Engineer: The target is a DUF192 domain-containing protein from Halobacteria.

Target sequence: MYPLDDTPFVHVEHRRNGTARTLASDVEVADGFLSKSLGLMFRRKIRDDYGLVFEFDSPDRRSLHMMFVPFPIDALWLVGEEVTKKKRLRGWVGIGFGLADRIVELPAGAADDVERGDTVRLVE

Starting minibinder sequence: DEELERDIVNISVDQLKILKQVYQAKGWSTDTIDELISIVKNNDAKEVLKRLYEVREQIKDSKKKADRIAFTAINILIVRFGLLQ

Here is the predicted structure of the unmutated complex.
């Protein structure tokens, strides 16, 4: 018998100038070694409301790569809840670097309105 | 410049190690992946590019799935190391 669904779900919220919006409502958190290693590799696509979140113990210079990721993404580097960098990464060849203890990968276009210094957080 | 080259090398080796794990899980030989790791780790960017073109030529007509995946990885590496020129 399945338990009643009381599992909290997480979405990615962007906040700027008192305005909040959801960037992703189908969120996967990659906090294990294997899930961080694979990321989006070998996926053919992601849904428009999907977000992949990487979490780290402390801020550091964190790299992102797009090998075997055939679609572009919007990547956000965060320290705490503050955006330190946003970059659109090309499929296959994109790379990026930024200071982060959390990284959010979104479909290309999802972060069009996000700027450095904005608040991005995970909410239940 | 030297920091960027080091970063590109480190990212490329890490990705190739992940690809090696995929090959191991599929029971495929990792010889080509090991060669690519050695090329990237042990050479400056100009020599890396030369060696990448050579490996790509060796496998360009192969129909083996392992070689088609390696061919794609090589093309990505060529783009990256080309940025350093």
């Amino acid at each position: 018998m399945y338990p009643l669904d009381d599992t909290p779900f997480v979405h990615v919220e962007h906040r700027r100038n008192g305005t909040a919006r959801t960037l992703a409502s189908d969120v996967e958190v990659a906090d294990g070694f294997l899930s961080k290693s694979l990321g989006l590799m070998f996926r053919r696509k992601i849904r428009d409301d999907y977000g992949l979140v990487f979490e780290f113990d402390s801020p550091d210079r964190r790299s992102l790569h797009m090998m075997f990721v055939p679609f572009p993404i919007d990547a956000l580097w965060l320290v705490g809840e503050e955006v330190t960098k946003k970059k659109r990464l090309r499929g296959w060849v994109g790379i990026g670097f930024g200071l982060a203890d959390r990284i959010v990968e979104l479909p290309a276009g999802a972060a069009d309105d996000v700027e450095r210094g904005d608040t991005v957080r995970l909410v239940e | 410049d030297e920091e960027l080259e080091r970063d590109i090398v480190n990212i490329s080796v890490d990705q190739l190690k992940i690809l090696k794990q995929v090959y191991q899980a599929k029971g495929w030989s990792t010889d080509t992946i090991d060669e690519l790791i050695s090329i990237v780790k042990n050479n400056d960017a100009k020599e890396v590019l030369k060696r990448l073109y050579e490996v790509r030529e060796q496998i360009k007509d192969s129909k083996k799935k392992a070689d088609r995946i390696a061919f794609t990885a090589i093309n990505i590496l060529i783009v990256r190391f080309g940025l350093l020129q």

All structures and binding effects here are computed predictions, not measurements.

What does I to V at binder position 8 do?

Analyst: Predicted binding is about the same. On the binder's first helix, either side chain only grazes target I95, so the lost methyl group probably contributes little. The starting design remains the template, the best design so far, on which each mutant is built and against which it is judged.

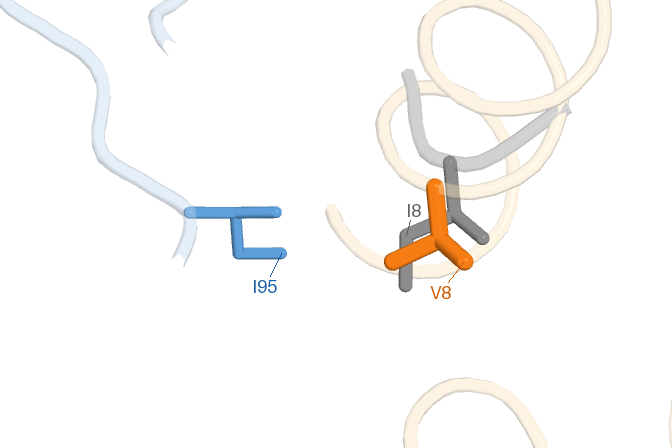
I to V at position 8 beside target I95, with the old side chain gray, the new one orange and target residues blue. Throughout, dashed lines are the polar contacts of just the one model drawn; only those that persist from model to model count as bonds in the text.

Engineer: What about D to N at position 7 with I to R at position 76?

Analyst: The pair is predicted to impair binding. In the template, binder D7 forms a salt bridge with target R61 and rests against F97, while binder I76, on helix 4, meets target M67 and W92. The mutant cannot be placed reliably. Removing the acid or putting a charge among nonpolar groups could each be responsible.

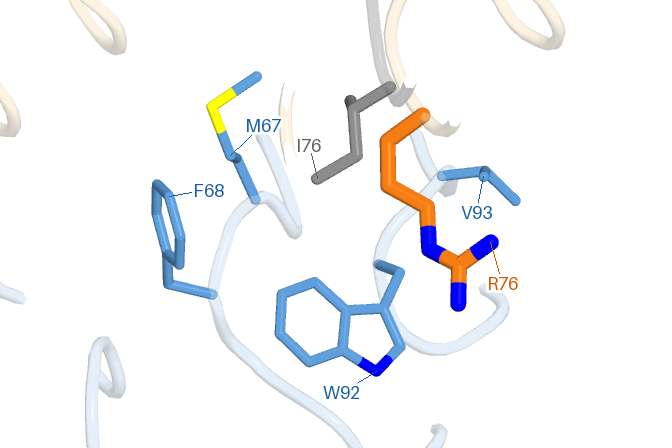
I to R at position 76, with target M67, F68, W92 and V93.

Engineer: And D to E at position 7 with I to V at position 18?

Analyst: Predicted affinity holds steady, so the template stays. Glutamate keeps the salt bridge to target R61 and the contact with F97, and valine, on helix 1, still reaches target S37 and M41. Both changes preserve the original chemistry.

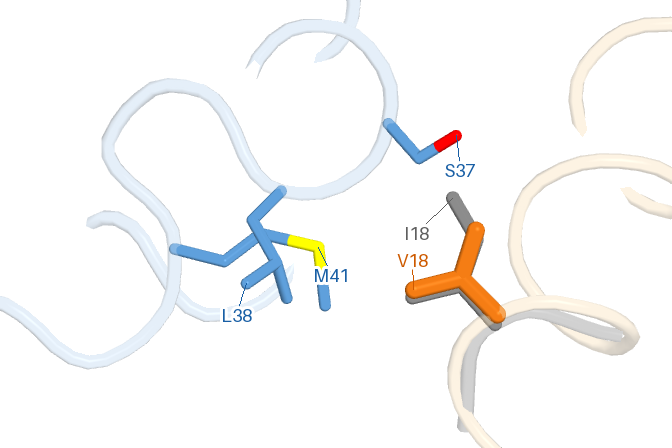
I to V at position 18, with target S37, L38 and M41.

Engineer: How does Q to M at position 15 fare?

Analyst: It leaves predicted binding essentially unchanged. Methionine lies against target H65 and M67 as glutamine does, but lacks the hydrogen bond to H65. That bond appears dispensable, or nonpolar contact makes up for it.

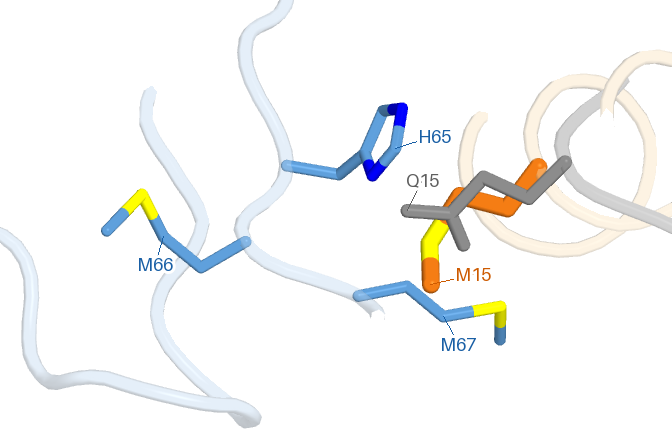
Q to M at position 15, with target H65, M66 and M67.

Engineer: What comes of V to K at position 9 with I to T at position 18?

Analyst: There is no clear shift in predicted affinity. Neither residue at position 9 engages the target consistently. Threonine keeps the contacts with target S37 and M41 and adds L38, so a small polar side chain seems acceptable here.

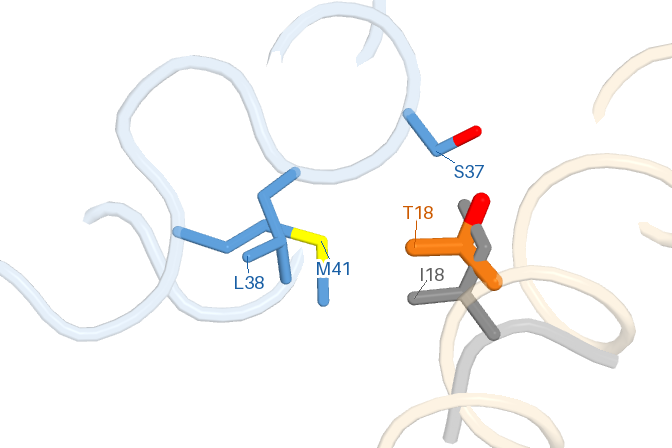
I to T at position 18, with target S37, L38 and M41.

Engineer: And R to E at position 6?

Analyst: Predicted binding stays level. This helix 1 position has no lasting contact with the target before or after, which probably explains why reversing its charge matters so little.

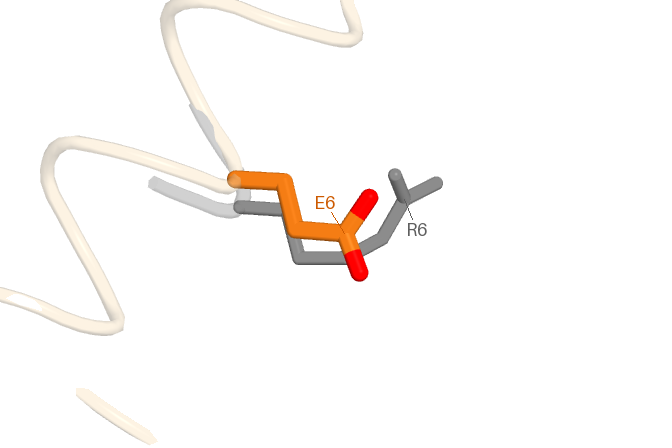
R to E at position 6, with no target residue near enough to draw.

Engineer: What about I to T at position 69 with V to S at position 79?

Analyst: Predicted affinity is again similar, and the starting design is still the template. On helix 4, threonine retains the contact with target F68, while serine only brushes target V93, where valine sits closer. Neither position seems to depend on a strongly hydrophobic residue.

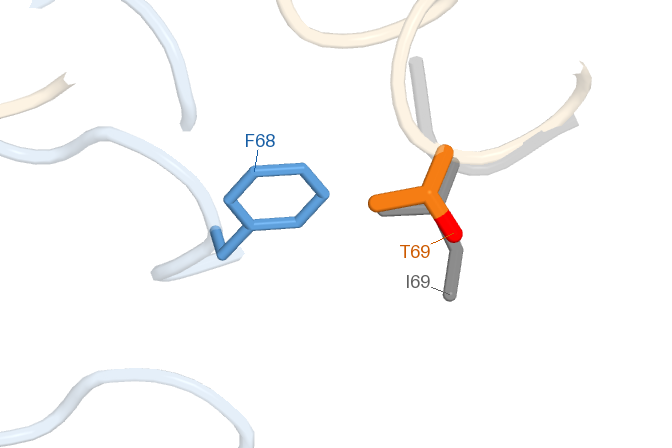
I to T at position 69, with target F68.

Engineer: What does R to W at position 80 do?

Analyst: It is predicted to improve binding, and this mutant becomes the template. From helix 4, arginine only skims target H65, M67 and I95. Tryptophan settles against them and donates a hydrogen bond to the backbone of target V93. Its broad ring and NH group plausibly suit a largely nonpolar patch with an available carbonyl. Elsewhere, binder E3 gains a salt bridge with target R61.

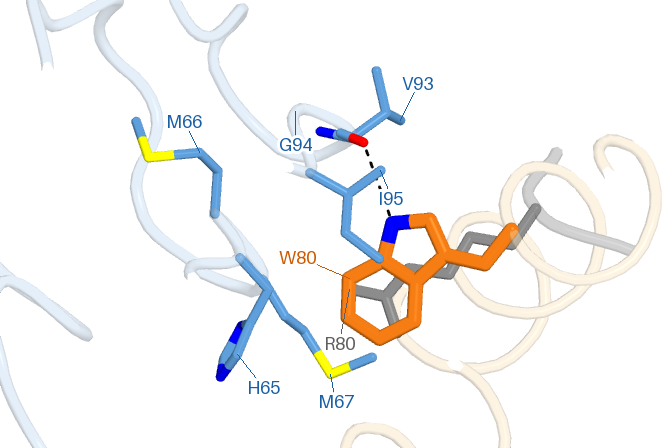
R to W at position 80, with target H65, M67, V93 and I95.

Engineer: How about D to R at position 7 with A to E at position 73?

Analyst: Predicted affinity falls sharply, and no dependable bound arrangement emerges. Arginine puts a positive charge where aspartate pairs with target R61. Glutamate puts a larger, charged group where alanine, on helix 4, fits against target M67 and F68. Repulsion and crowding are both plausible, but their effects cannot be separated.

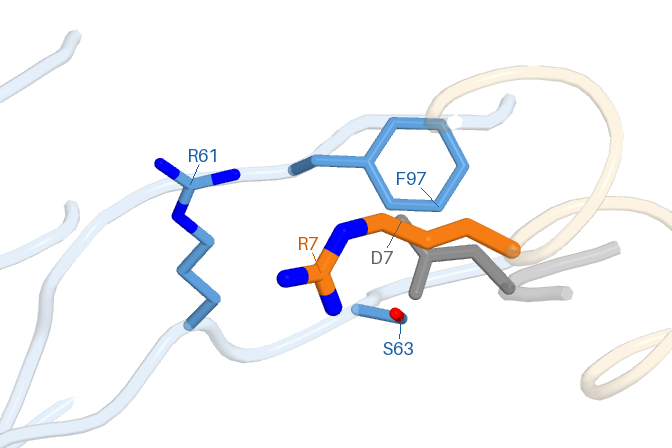
D to R at position 7, with target R61, S63 and F97.

Engineer: And Q to H at position 15 with A to E at position 73?

Analyst: Predicted binding is weaker. Histidine keeps target M67 but loses glutamine's contacts with M41 and H65, including the hydrogen bond. Glutamate loses target F68 and scarcely reaches M67. Binder I18 also leaves target S37 and M41, and binder T72 leaves target F68, suggesting that both helices sit less snugly.

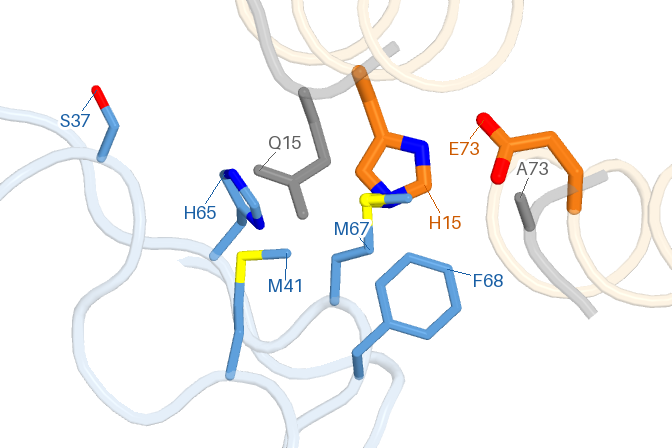
Q to H at position 15 and A to E at position 73, with target S37, M41, H65, M67 and F68.

Engineer: What happens with D to L at position 7 and I to L at position 11?

Analyst: Predicted affinity decreases greatly, leaving the binder's placement uncertain. Leucine at position 7 cannot form the salt bridge with target R61. At position 11, its different branching may disturb the fit isoleucine has against target S63, H65 and F97.

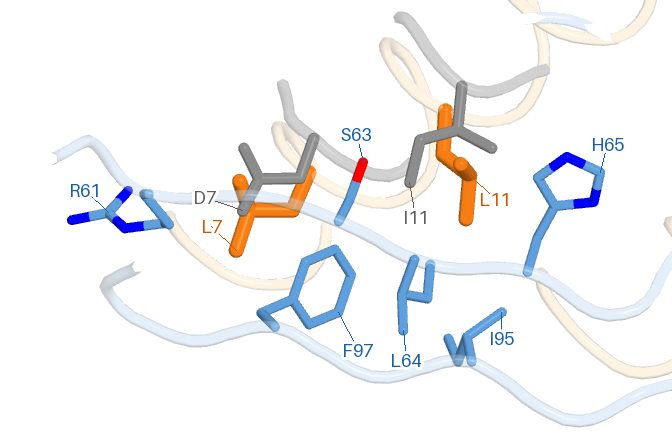
D to L at position 7 and I to L at position 11, with target R61, S63, H65 and F97.

Engineer: What about E to Q at position 3 with W to V at position 80?

Analyst: Together they are predicted to impair binding severely. The mutant has no trustworthy modelled complex, but glutamine lacks the charge for a salt bridge to target R61. Valine is probably too small to span target H65, M67 and I95, and its side chain cannot hydrogen-bond to V93.

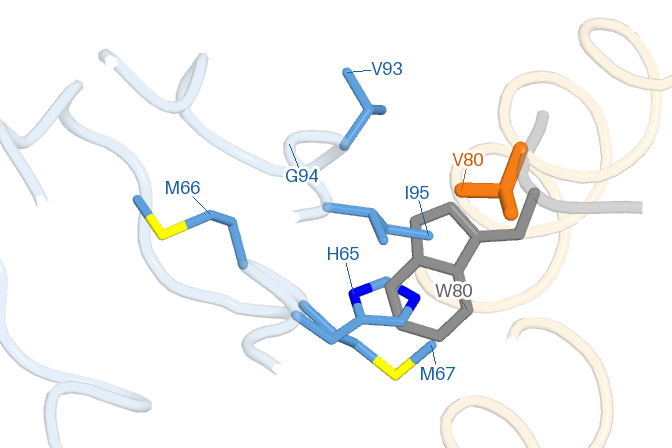
W to V at position 80, with target H65, M67, V93 and I95.

Engineer: And I to K at position 8 with W to Y at position 80?

Analyst: Predicted binding is far weaker, with no reliable picture of the new contacts. In the template, binder I8 and W80 both lean on target I95. Lysine brings a charge to that nonpolar spot, and tyrosine may not reproduce tryptophan's reach. Either could contribute.

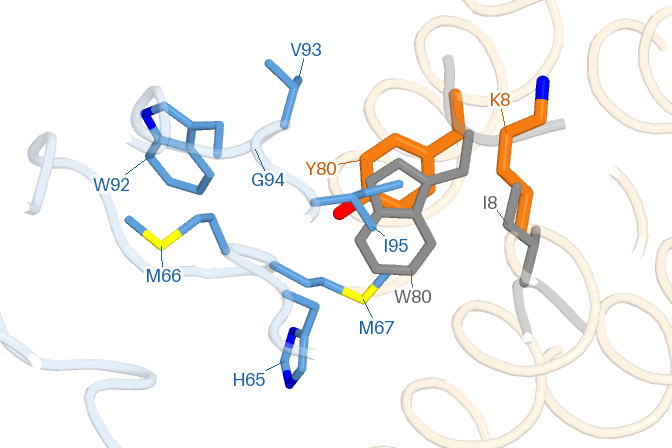
I to K at position 8 and W to Y at position 80, with target H65, M67, V93 and I95.

Engineer: How does I to R at position 11 with L to F at position 83 fare?

Analyst: Predicted affinity decreases. Arginine hydrogen-bonds to target S63 and keeps H65, but trades F97 for I95. Phenylalanine, on helix 4, touches target I95 as leucine does. Binder I8 gains target F97, while binder I18 loses target M41. These mixed shifts do not clearly explain the decline.

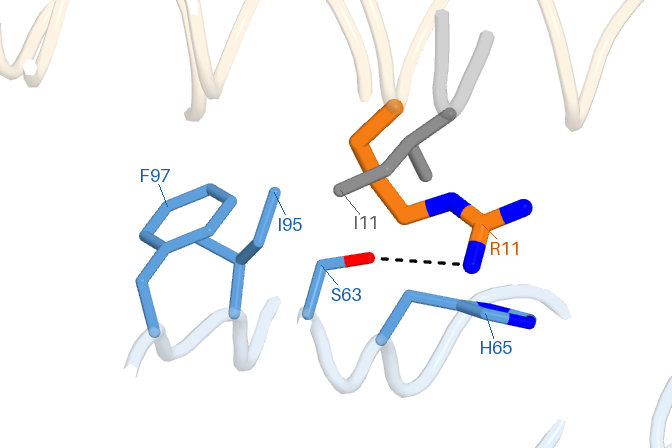
I to R at position 11, with target S63, H65, I95 and F97.

Engineer: What does L to Q at position 77 do?

Analyst: Predicted binding is much the same, so the template keeps leucine. Both side chains reach from helix 4 to target M67, suggesting that this contact tolerates a polar tip.

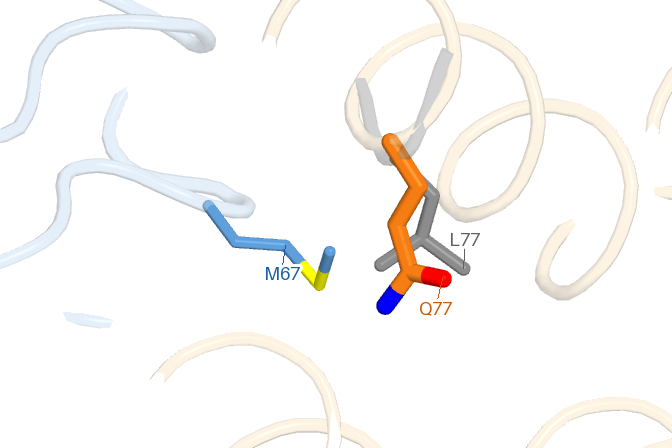
L to Q at position 77, with target M67.

Engineer: And E to Q at position 3 with Q to A at position 15?

Analyst: Predicted affinity rises substantially, and both changes enter the template. Binder Q3 still touches target R61, without the salt bridge. Alanine stays against target H65 and M67, giving up the hydrogen bond and the M41 contact. Binder V22 gains target F42, while binder I11 loses target S63. A smaller residue at position 15 may let helix 1 settle better, but the contacts do not establish that, and neither change is isolated.

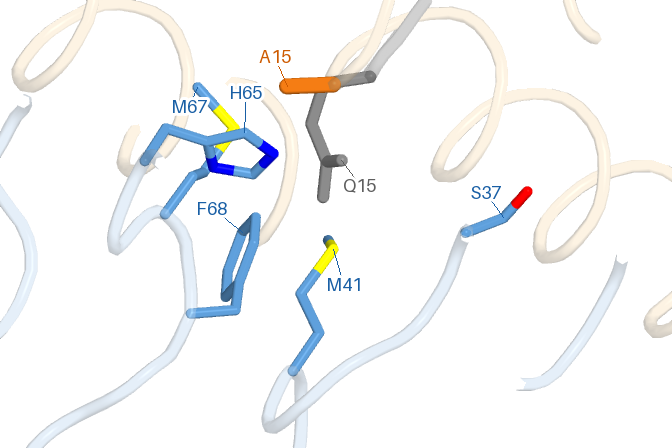
Q to A at position 15, with target M41, H65 and M67.

Engineer: What about I to V at position 11 with I to T at position 18?

Analyst: Predicted binding is stronger, making this the new template. Isoleucine at position 11 touches target I95 and F97, whereas valine meets S63, H65 and F97. Threonine adds target L38 to S37 and M41, though binder V22 loses target F42. The smaller pair may fit this template better. Threonine also appears in an earlier neutral mutant, so its share is unclear.

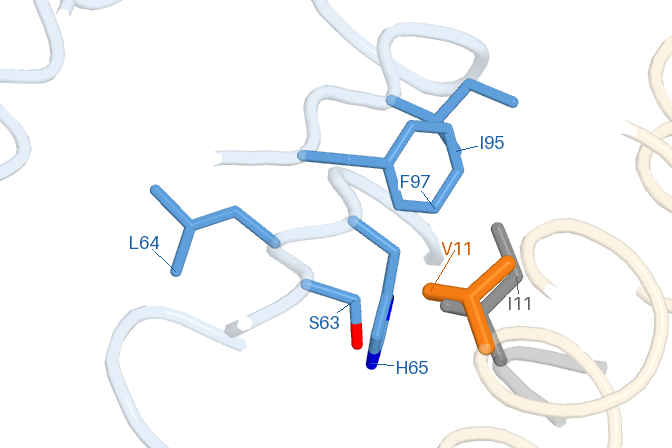
I to V at position 11, with target S63, H65, I95 and F97.

Engineer: What comes of D to V at position 7 with W to T at position 80?

Analyst: Predicted affinity falls steeply, and the binder finds no convincing position. Valine cannot pair with the charge of target R61, and threonine offers much less surface to target H65, M67 and I95. The mutant probably loses support on both helices.

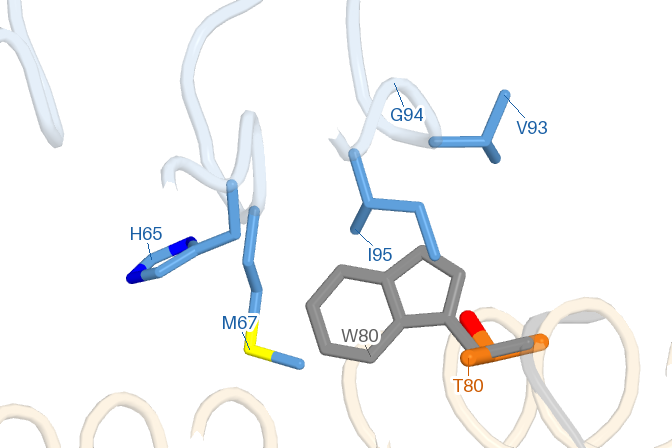
W to T at position 80, laid onto the template's pose, with target H65, M67, V93 and I95.

Engineer: And A to R at position 15 with W to Y at position 80?

Analyst: Predicted binding is much weaker. Arginine keeps target H65 and M67 and adds hydrogen bonds to H65 and the S37 backbone. Tyrosine touches target V93 and I95 but loses H65, M67 and the backbone hydrogen bond. Binder V11 also loses target H65 and F97, and binder T18 loses target L38. The added bonds apparently cannot offset the poorer fit.

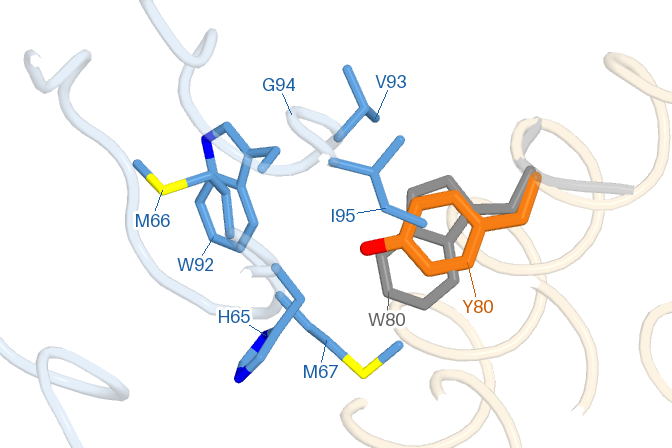
W to Y at position 80, with target H65, M67, V93 and I95.

Engineer: Which design is best overall?

Analyst: The template carrying Q3, V11, A15, T18 and W80. Its predicted binding is far stronger than the starting design's, and its interface is modelled with confidence.

Final sequence: DEQLERDIVNVSVDALKTLKQVYQAKGWSTDTIDELISIVKNNDAKEVLKRLYEVREQIKDSKKKADRIAFTAINILIVWFGLLQ

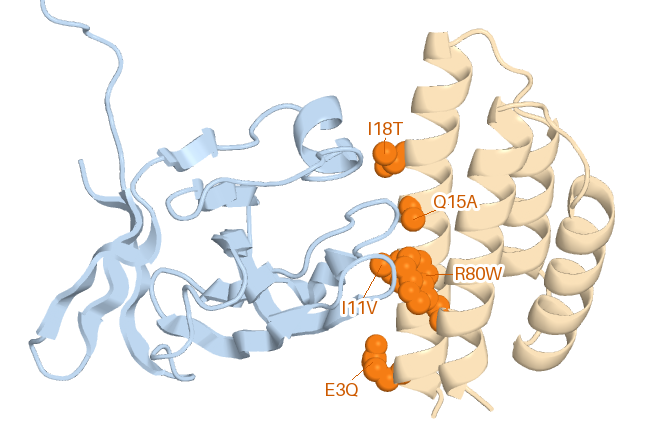
The final complex, with the target pale blue, the binder pale orange and side chains that differ from the start as orange spheres.

Engineer: What does this target want from a binder?

Analyst: The predictions favor a close, largely nonpolar fit from helices 1 and 4. On helix 4, they favor tryptophan at position 80, covering target H65, M67 and I95 and bonding to the V93 backbone. It is the only gain traced to a single change. Small A73 and hydrophobic I76, together with binder T72, cover target M67, F68 and W92.

On helix 1, they favor an acid at position 7 facing target R61, and compact residues along the interface: valine at 11 against target S63, H65 and F97, alanine at 15 against H65 and M67, and threonine at 18 against S37, L38 and M41. Binder position 3 needs no charge, and positions 6, 9, 69, 77 and 79 tolerate the polar replacements tried.

The predictions argue against removing the acid at 7, replacing W80, or introducing charge at 8, 11, 15, 73 or 76, although each warning rests on paired changes. Extra hydrogen bonds appear to be poor compensation for losing the surrounding fit.